# Reshaping a minibinder for a DUF4704 domain-containing protein

A lone histidine sits on a loop in a binding site otherwise built from helices, where hydrophobic side chains mix with a few charged and polar ones. The site belongs to a DUF4704 domain-containing protein from bony vertebrates, and its partner here is a 64-residue, three-helix minibinder.

Target sequence, possibly a single domain: MILTMQDENIHDVLQLLVALMSEHPASMIPAFDQRNGIRVIYKLLASKSESIWVQALKVLGYFLKHLGHKRKVEIMHTHSLFTLLGERLMLHTNTVTVTTYNTLYEILTEQVCTQVVHKPHPEPDSTVKIQNPMILKVVATLLKNSTPSAELMEVRRLFLSDMIKLFSNSRENRR

Starting binder: MKISKEVKKFIKRIRKLFKKGKNRKELVRELKRLYYKLKKSGENQNEELRELIELFLAILESFE

A model of the two together, with the target as the first chain:
């Protein structure tokens, strides 16, 4: 029970961080990057609590959405961001949920929100684009190595449906 | 549980101050109070929570 109480505190502080990054990205994102906040978030992705790793993923989503293009390219080359993300998520292959997938989808499309969504997300409309394509490999690897379950089958179905729609959007919107 | 309620109170106060965009020195002071209270609360303090609070403090201090 003590671990549960500390998990609630971690969740609440993470939720505050997500809210501040959403409300004040111009100040928060550069400072978070400058203070190596990614490393702290990577440690939290190893949490046994889904509520914590989901909030950690939301921090990454807001970070990537508001990060400058040049800095984003640098991070892809120097921090191996998505490789490390994939390695951390492999700790959770026996508990993959629609909630976790929804949060990875938010990162993929930069359709970030502060609310945790536990039901399948709405089908992407024609304006939704792939913004962080390296997430595709992370999701595919996670789903390939996850313990079979009814919920995993739902996540796989959602992923396939999303890929079909998002790739169609990309071809149609190239003009 | 008692510490959890105090953390929630500090989080609400910090969010209100940050949203107004004023009293950043007050935000740093309140977060330092939370940090020291959590550090002094005992040997069972979760290291992940401590590191997260330290990150928050470093971010807020960088605004100066």
């Amino acid at each position: 029970m003590i671990l549960t109480m500390q998990d609630e505190n971690i969740h609440d502080v993470l939720q505050l961080l997500v809210a501040l990054m959403s409300e004040h990205p111009a100040s928060m994102i550069p400072a978070f990057d400058q203070r190596n906040g990614i490393r702290v978030i990577y440690k939290l992705l190893a949490s046994k609590s889904e509520s914590i790793w989901v909030q950690a993923l939301k921090v990454l989503g807001y970070f990537l959405k508001h990060l400058g293009h040049k800095r984003k390219v640098e991070i892809m080359h120097t921090h191996s961001l998505f490789t490390l993300l994939g390695e951390r998520l492999m700790l959770h292959t026996n508990t993959v949920t629609v909630t976790t997938y929804n949060t990875l989808y938010e990162i993929l499309t930069e359709q970030v929100c502060t609310q945790v969504v536990h039901k399948p997300h709405p089908e992407p409309d024609s304006t939704v684009k792939i913004q962080n394509p390296m997430i595709l490999k992370v999701v595919a690897t996670l789903l390939k190595n996850s313990t079979p379950s009814a919920e995993l089958m739902e996540v796989r179905r959602l992923f396939l449906s999303d890929m079909i729609k998002l790739f169609s959007n990309s071809r149609e919107n190239r003009r | 549980m008692k510490i959890s309620k105090e953390v929630k109170k500090f989080i609400k106060r910090i969010r209100k101050l940050f949203k107004k965009g004023k009293n950043r020195k007050e935000l740093v002071r309140e977060l330092k109070r939370l940090y020291y209270k959590l550090k002094k609360s005992g040997e069972n303090q979760n290291e992940e929570l401590r590191e997260l609070i330290e990150l928050f403090l470093a971010i807020l201090e960088s605004f100066e």

All structures and outcomes here come from computational predictions of the interface, not from measurements. Each mutant is built on and compared with the reference, meaning the best design so far. Residues belong to the binder unless marked as the target's.

## 1. I53V

I53, in helix 3, has no steady contact with the target. The I53V mutant is predicted to associate about as readily as the starting design, which remains the reference. Valine only grazes target V13, so the missing methyl group probably matters little.

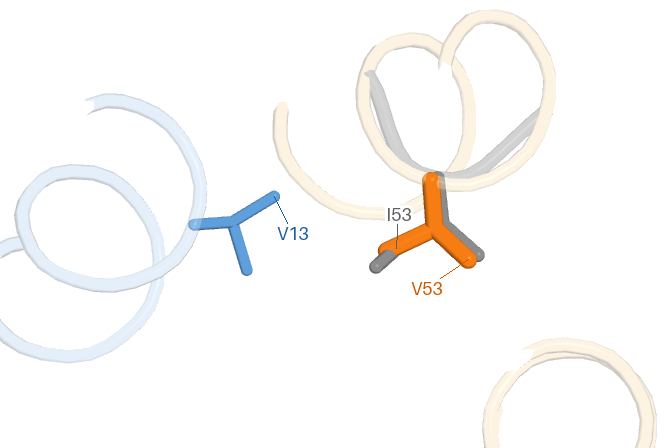
I53V beside target V13, with the old side chain in gray, the new one in orange and the target in blue. In every panel, a dashed line is a polar contact in that particular model; only those that persist from model to model count as bonds in the text.

## 2. E51D

E51, in helix 3, forms a salt bridge with target K43. With E51D, predicted binding improves, and this mutant becomes the reference. Aspartate keeps the bridge, while E47 gains its own to the same lysine. The shorter side chain may let both acids share it.

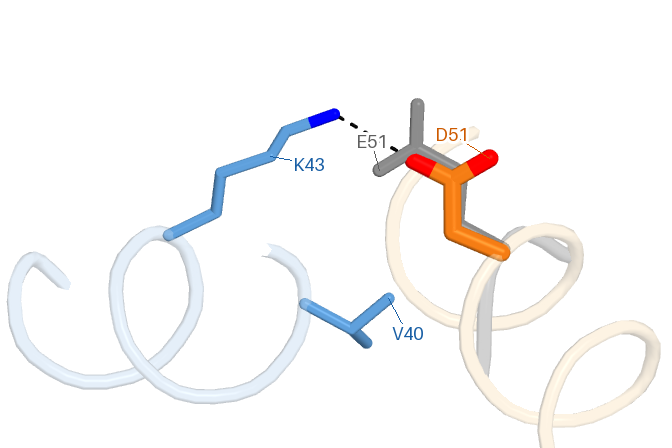
E51D with target V40 and K43.

## 3. V7H+A58E

V7, in helix 1, rests against target N9, and A58, in helix 3, against target R35. When V7H+A58E is applied, contact with the target is expected to weaken sharply. Glutamate still meets target R35, but histidine hardly reaches target N9, and I11 and F18 lose target L16 and H24, respectively. Helix 1 may be unsettled, though either substitution could be responsible.

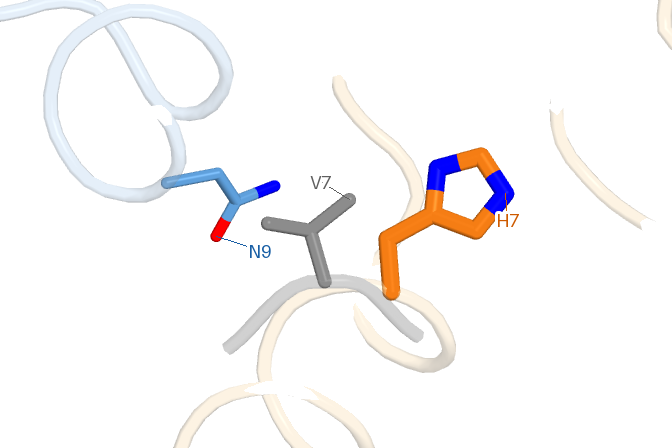
V7H near target N9, with the old binder overlaid on the new pose.

## 4. A58D

Aspartate replaces the small alanine that touches target R35. With A58D, the modelled complex seems more loosely bound. The acid lies against the arginine without forming a salt bridge, so it may shed water for little return.

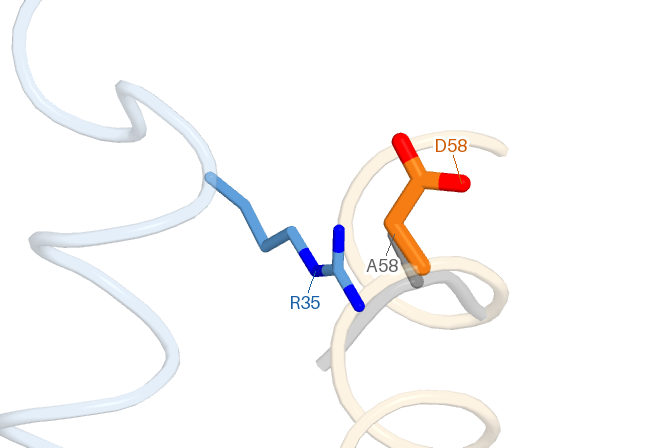
A58D beside target R35.

## 5. F18I

F18, in helix 1, lies against target L20 and H24, the loop histidine. When F18I is introduced, the predicted complex is much weaker. Isoleucine reaches only target L20, R15 loses target L16, and the E47 salt bridge disappears. A broad ring probably covers this patch better than a short, branched chain.

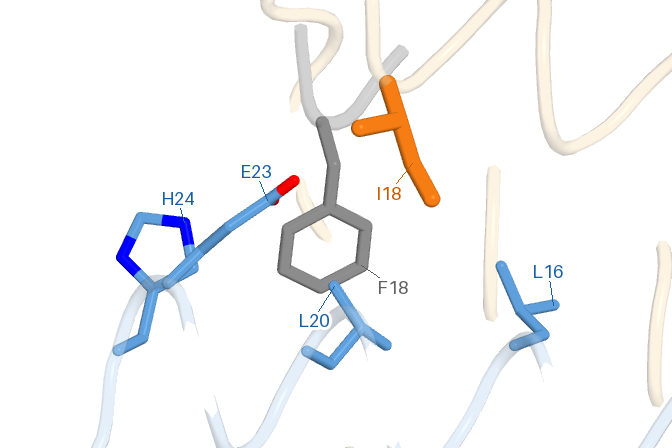
F18I with target L16, L20, E23 and H24.

## 6. F63W

F63, in the binder's tail, touches target S27 and M28. The F63W mutant is predicted to associate less readily than the reference. Tryptophan adds target H24, but N46 loses target Q6 and E47 loses target K43. Accommodating the larger ring may cost contacts elsewhere.

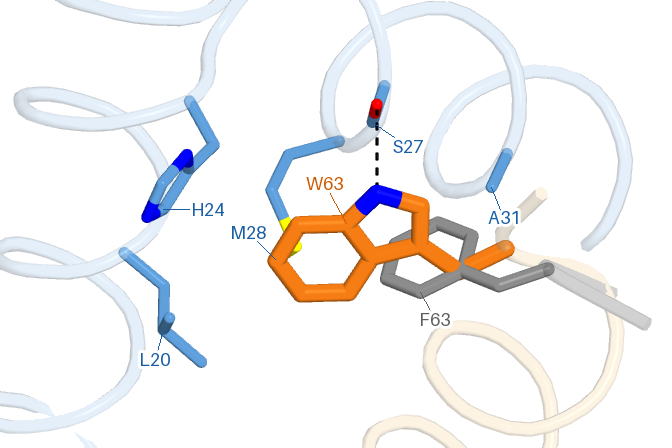
F63W among target L20, H24, S27, M28 and A31.

## 7. K8R

K8, in helix 1, only brushes target D12. Relative to the reference, computed binding improves with K8R, which is carried forward alongside E51D. Arginine makes no steady contact here, so the contacts do not explain the gain, although nearby target acids could suit its broad, positively charged tip.

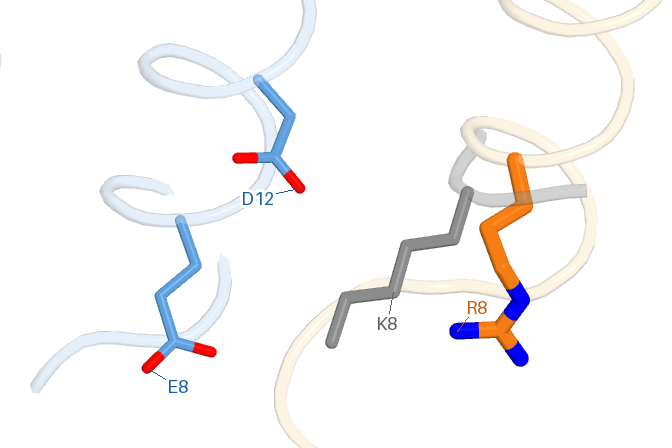
K8R near target E8 and D12.

## 8. Y35R

The binder's Y35, in helix 2, has no stable target contact. When Y35R is applied, the predicted hold on the target weakens. The new arginine also finds no partner. Elsewhere, R8 gains salt bridges to target E8 and D12 while F18 loses target M28, leaving no clear explanation.

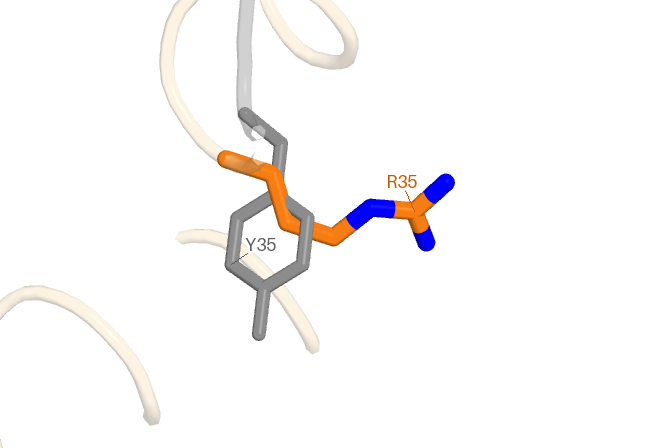
Y35R, with no target residue close enough to draw.

## 9. I59F

I59, in helix 3, nestles against target M28, A31 and F32. With I59F, the modelled complex seems less tightly bound. The pose shifts, and the ring meets target L20, H24, S27 and M28. R8 gains polar contacts, but I11 and I14 lose target L16, suggesting that the extra bulk displaces helix 1.

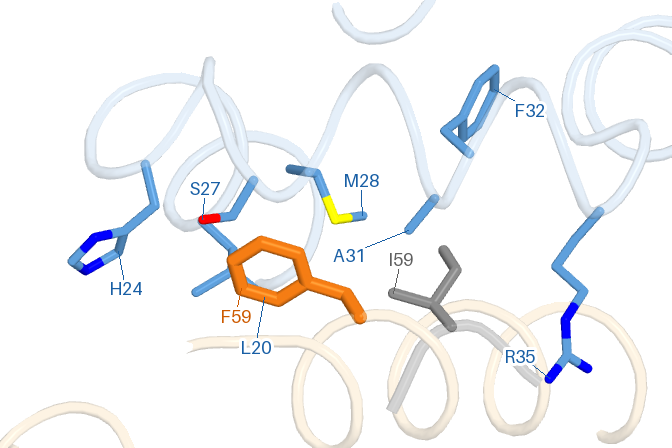
I59F with target L20, H24, S27, M28, A31, F32 and R35.

## 10. K2Y+I11Y

In helix 1, K2 makes no steady contact, while I11 sits against target D12, V13 and L16. When K2Y+I11Y is introduced, the computed complex is far weaker. Y2 stays unengaged, Y11 keeps only target L16, and V7 loses target N9. Crowding at position 11 is plausible, but neither substitution is tested alone.

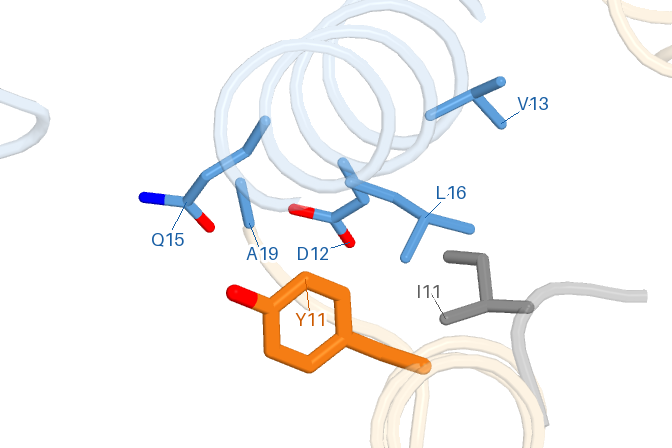
I11Y with target D12, V13, Q15, L16 and A19.

## 11. V7F

Phenylalanine replaces the valine resting on target N9. The V7F mutant is predicted to associate far less readily than the reference. The ring touches target N9 and V13, while F56 loses its own contact with that valine. As with histidine, a ring may be too large here.

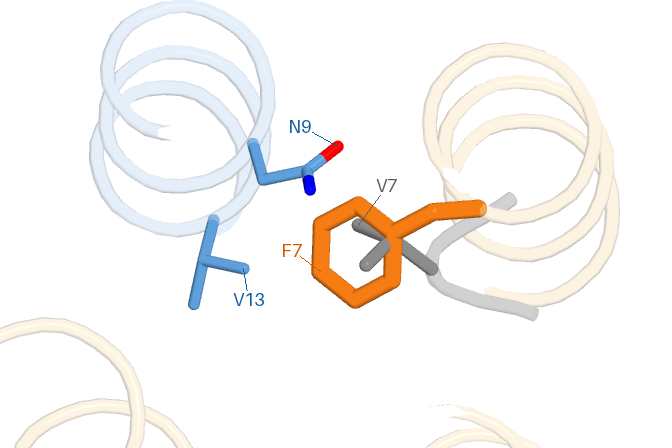
V7F beside target N9 and V13.

## 12. F18Y+E47L

F18 now touches target L20, H24 and M28, and E47, in helix 3, pairs with target K43. With F18Y+E47L, predicted binding deteriorates. Tyrosine lies against target L16 and L20 and hydrogen-bonds to target E23, while leucine has no steady partner. The lost salt bridge, the ring's altered packing or both could be responsible.

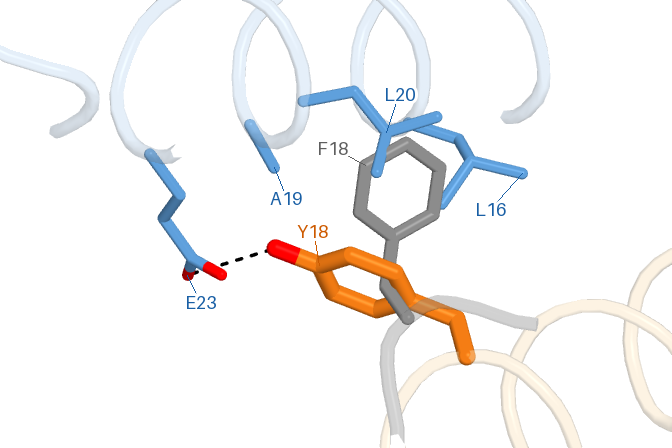
F18Y with target L16, A19, L20 and E23, with the old binder overlaid on the new pose.

## 13. L49F+D51A

In helix 3, L49 contacts target N9 and I10, and D51 bridges to target K43. When L49F+D51A is applied, contact with the target is expected to weaken greatly. Phenylalanine adds target V13, and alanine trades the salt bridge for contact with target V40. Added bulk and lost charge may both hurt, but their effects cannot be separated.

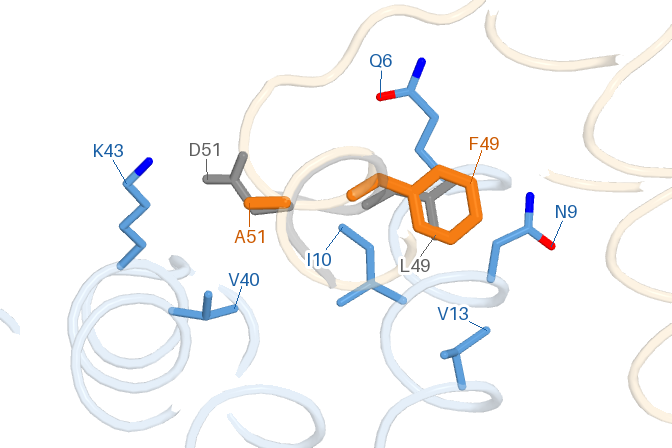
L49F+D51A with target Q6, N9, I10, V13, V40 and K43.

## 14. F56Q

F56, in helix 3, covers target V13, L16, L17 and L20. With F56Q, the modelled complex seems looser. Glutamine touches target L17 and hydrogen-bonds to the backbone of target V13, while I11, I14 and R15 all lose target L16. A hydrogen bond apparently cannot replace the ring's hydrophobic coverage.

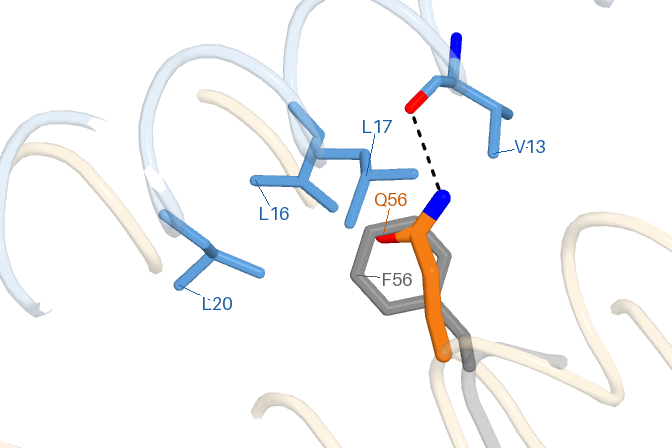
F56Q among target V13, L16, L17 and L20.

## 15. E54H+F63P

E54, in helix 3, has no steady partner, while F63 touches target S27, M28 and A31. When E54H+F63P is introduced, the predicted complex is tighter, and both substitutions join the reference.

Histidine lies against target R35 and hydrogen-bonds to it, and the proline backbone hydrogen-bonds to target S27. The pose shifts: R8 gains a hydrogen bond to target N9 and a salt bridge to target D12, while V7 and I11 give up some contacts. The new polar links may outweigh the lost packing, but neither substitution can be credited alone.

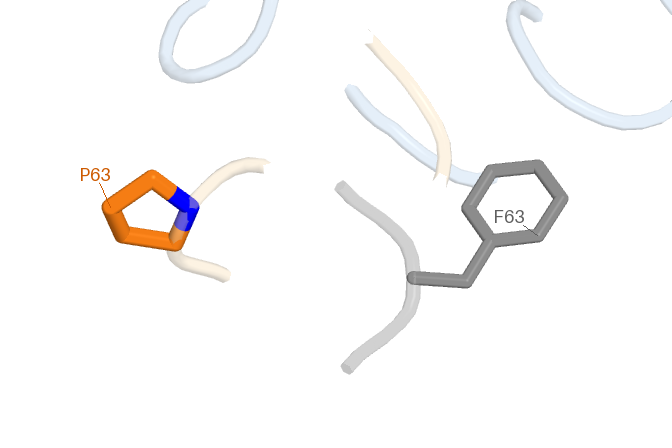
F63P, with the old binder overlaid on the new pose and no target residue close enough to draw.

## 16. F18E+L52I

F18 now covers target L16, A19 and L20, and L52, in helix 3, fits among target V13, L14, V40 and L44. The F18E+L52I mutant is predicted to associate much less readily. Glutamate keeps only target L16 and approaches the like-charged target E23, while isoleucine meets target I10, V13 and L44. Repulsion and lost ring packing are likely costs, though L52I may contribute too.

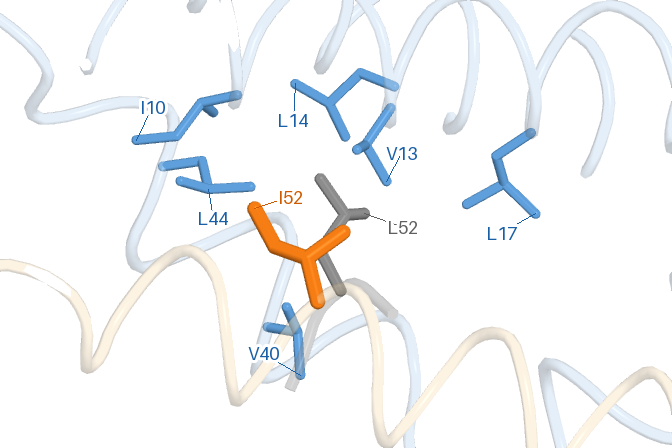
L52I with target I10, V13, L14, L17, V40 and L44.

## 17. I59F

In the current reference, I59 contacts target L20, M21 and M28. With I59F on this background, computed binding deteriorates. The ring adds target L17, S27, A31 and F32, but A58 loses target R35 and P63 loses its hydrogen bond. Touching more residues need not help if, as seems likely here, it pushes neighbors out of place.

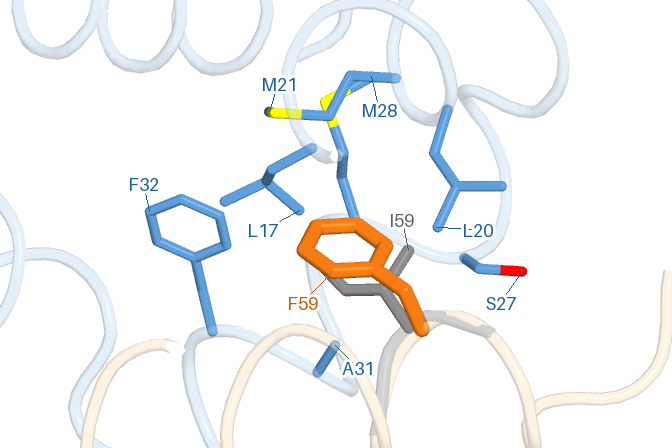
I59F with target L17, L20, M21, S27, M28, A31 and F32.

## 18. I59K

Lysine replaces the same isoleucine, beside target L20, M21 and M28. When I59K is applied, the predicted hold on the target weakens sharply. Lysine hydrogen-bonds to target S27 and touches target M28 and A31, while P63 loses its hydrogen bond and L60 loses target L20. A long, charged side chain probably fits this hydrophobic patch poorly.

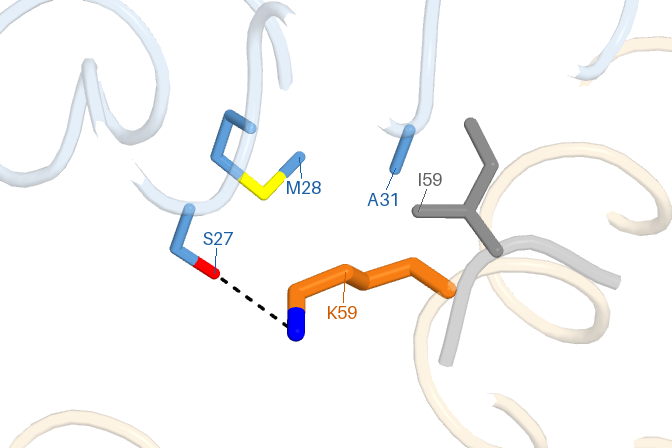
I59K with target S27, M28 and A31, with the old binder overlaid on the new pose.

## 19. R24F

R24, in helix 2, makes no lasting target contact. With R24F, the modelled complex seems far more loosely bound. Phenylalanine reaches target L20, but I59 loses that leucine, L49 loses target V13, and H54 no longer lies against target R35. The new ring may compete with helix 3 for surface it already covers.

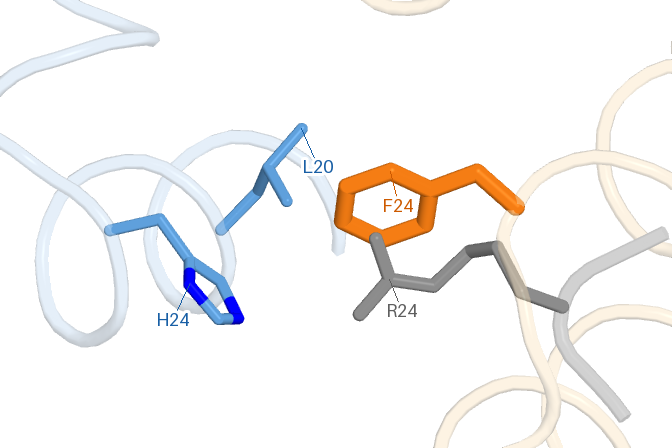
R24F near target L20 and H24.

## The final design

The best design is mutant 15, carrying K8R+E51D+E54H+F63P. It is predicted to bind far better than the starting binder, and its interface is modelled with confidence.

Final sequence: MKISKEVRKFIKRIRKLFKKGKNRKELVRELKRLYYKLKKSGENQNEELRDLIHLFLAILESPE

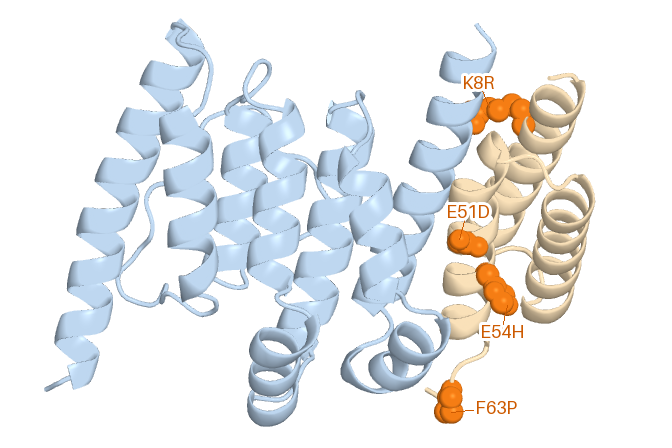
The whole final complex, with the target in pale blue, the binder in pale orange and side chains that differ from the start as orange spheres.

## What this target wants from a binder

The predictions favor a closely fitted hydrophobic center. On helix 3, L49, L52, L55, F56 and I59 cover a target surface that includes V13, L17, L20, M28 and V40, with I11 and F18 joining from helix 1. Phenylalanine is preferred over the alternatives tried at positions 18 and 56, and isoleucine at 59. Position 7 favors a small side chain, while 53 accepts isoleucine or valine.

Around that center, the models favor polar partners: arginines at 8 and 15 near target D12, and acids at 47 and 51 near target K43. Aspartate is preferred at 51, although E47 holds the salt bridge in the final pose. H54 and P63, favored as a pair, add hydrogen bonds to target R35 and S27.

The predictions argue against larger rings at 7, 59 and 63, polar or charged replacements in the hydrophobic center, and an acid at 58. Both substitutions tried in helix 2 also lower predicted binding, so even positions without target contacts deserve caution.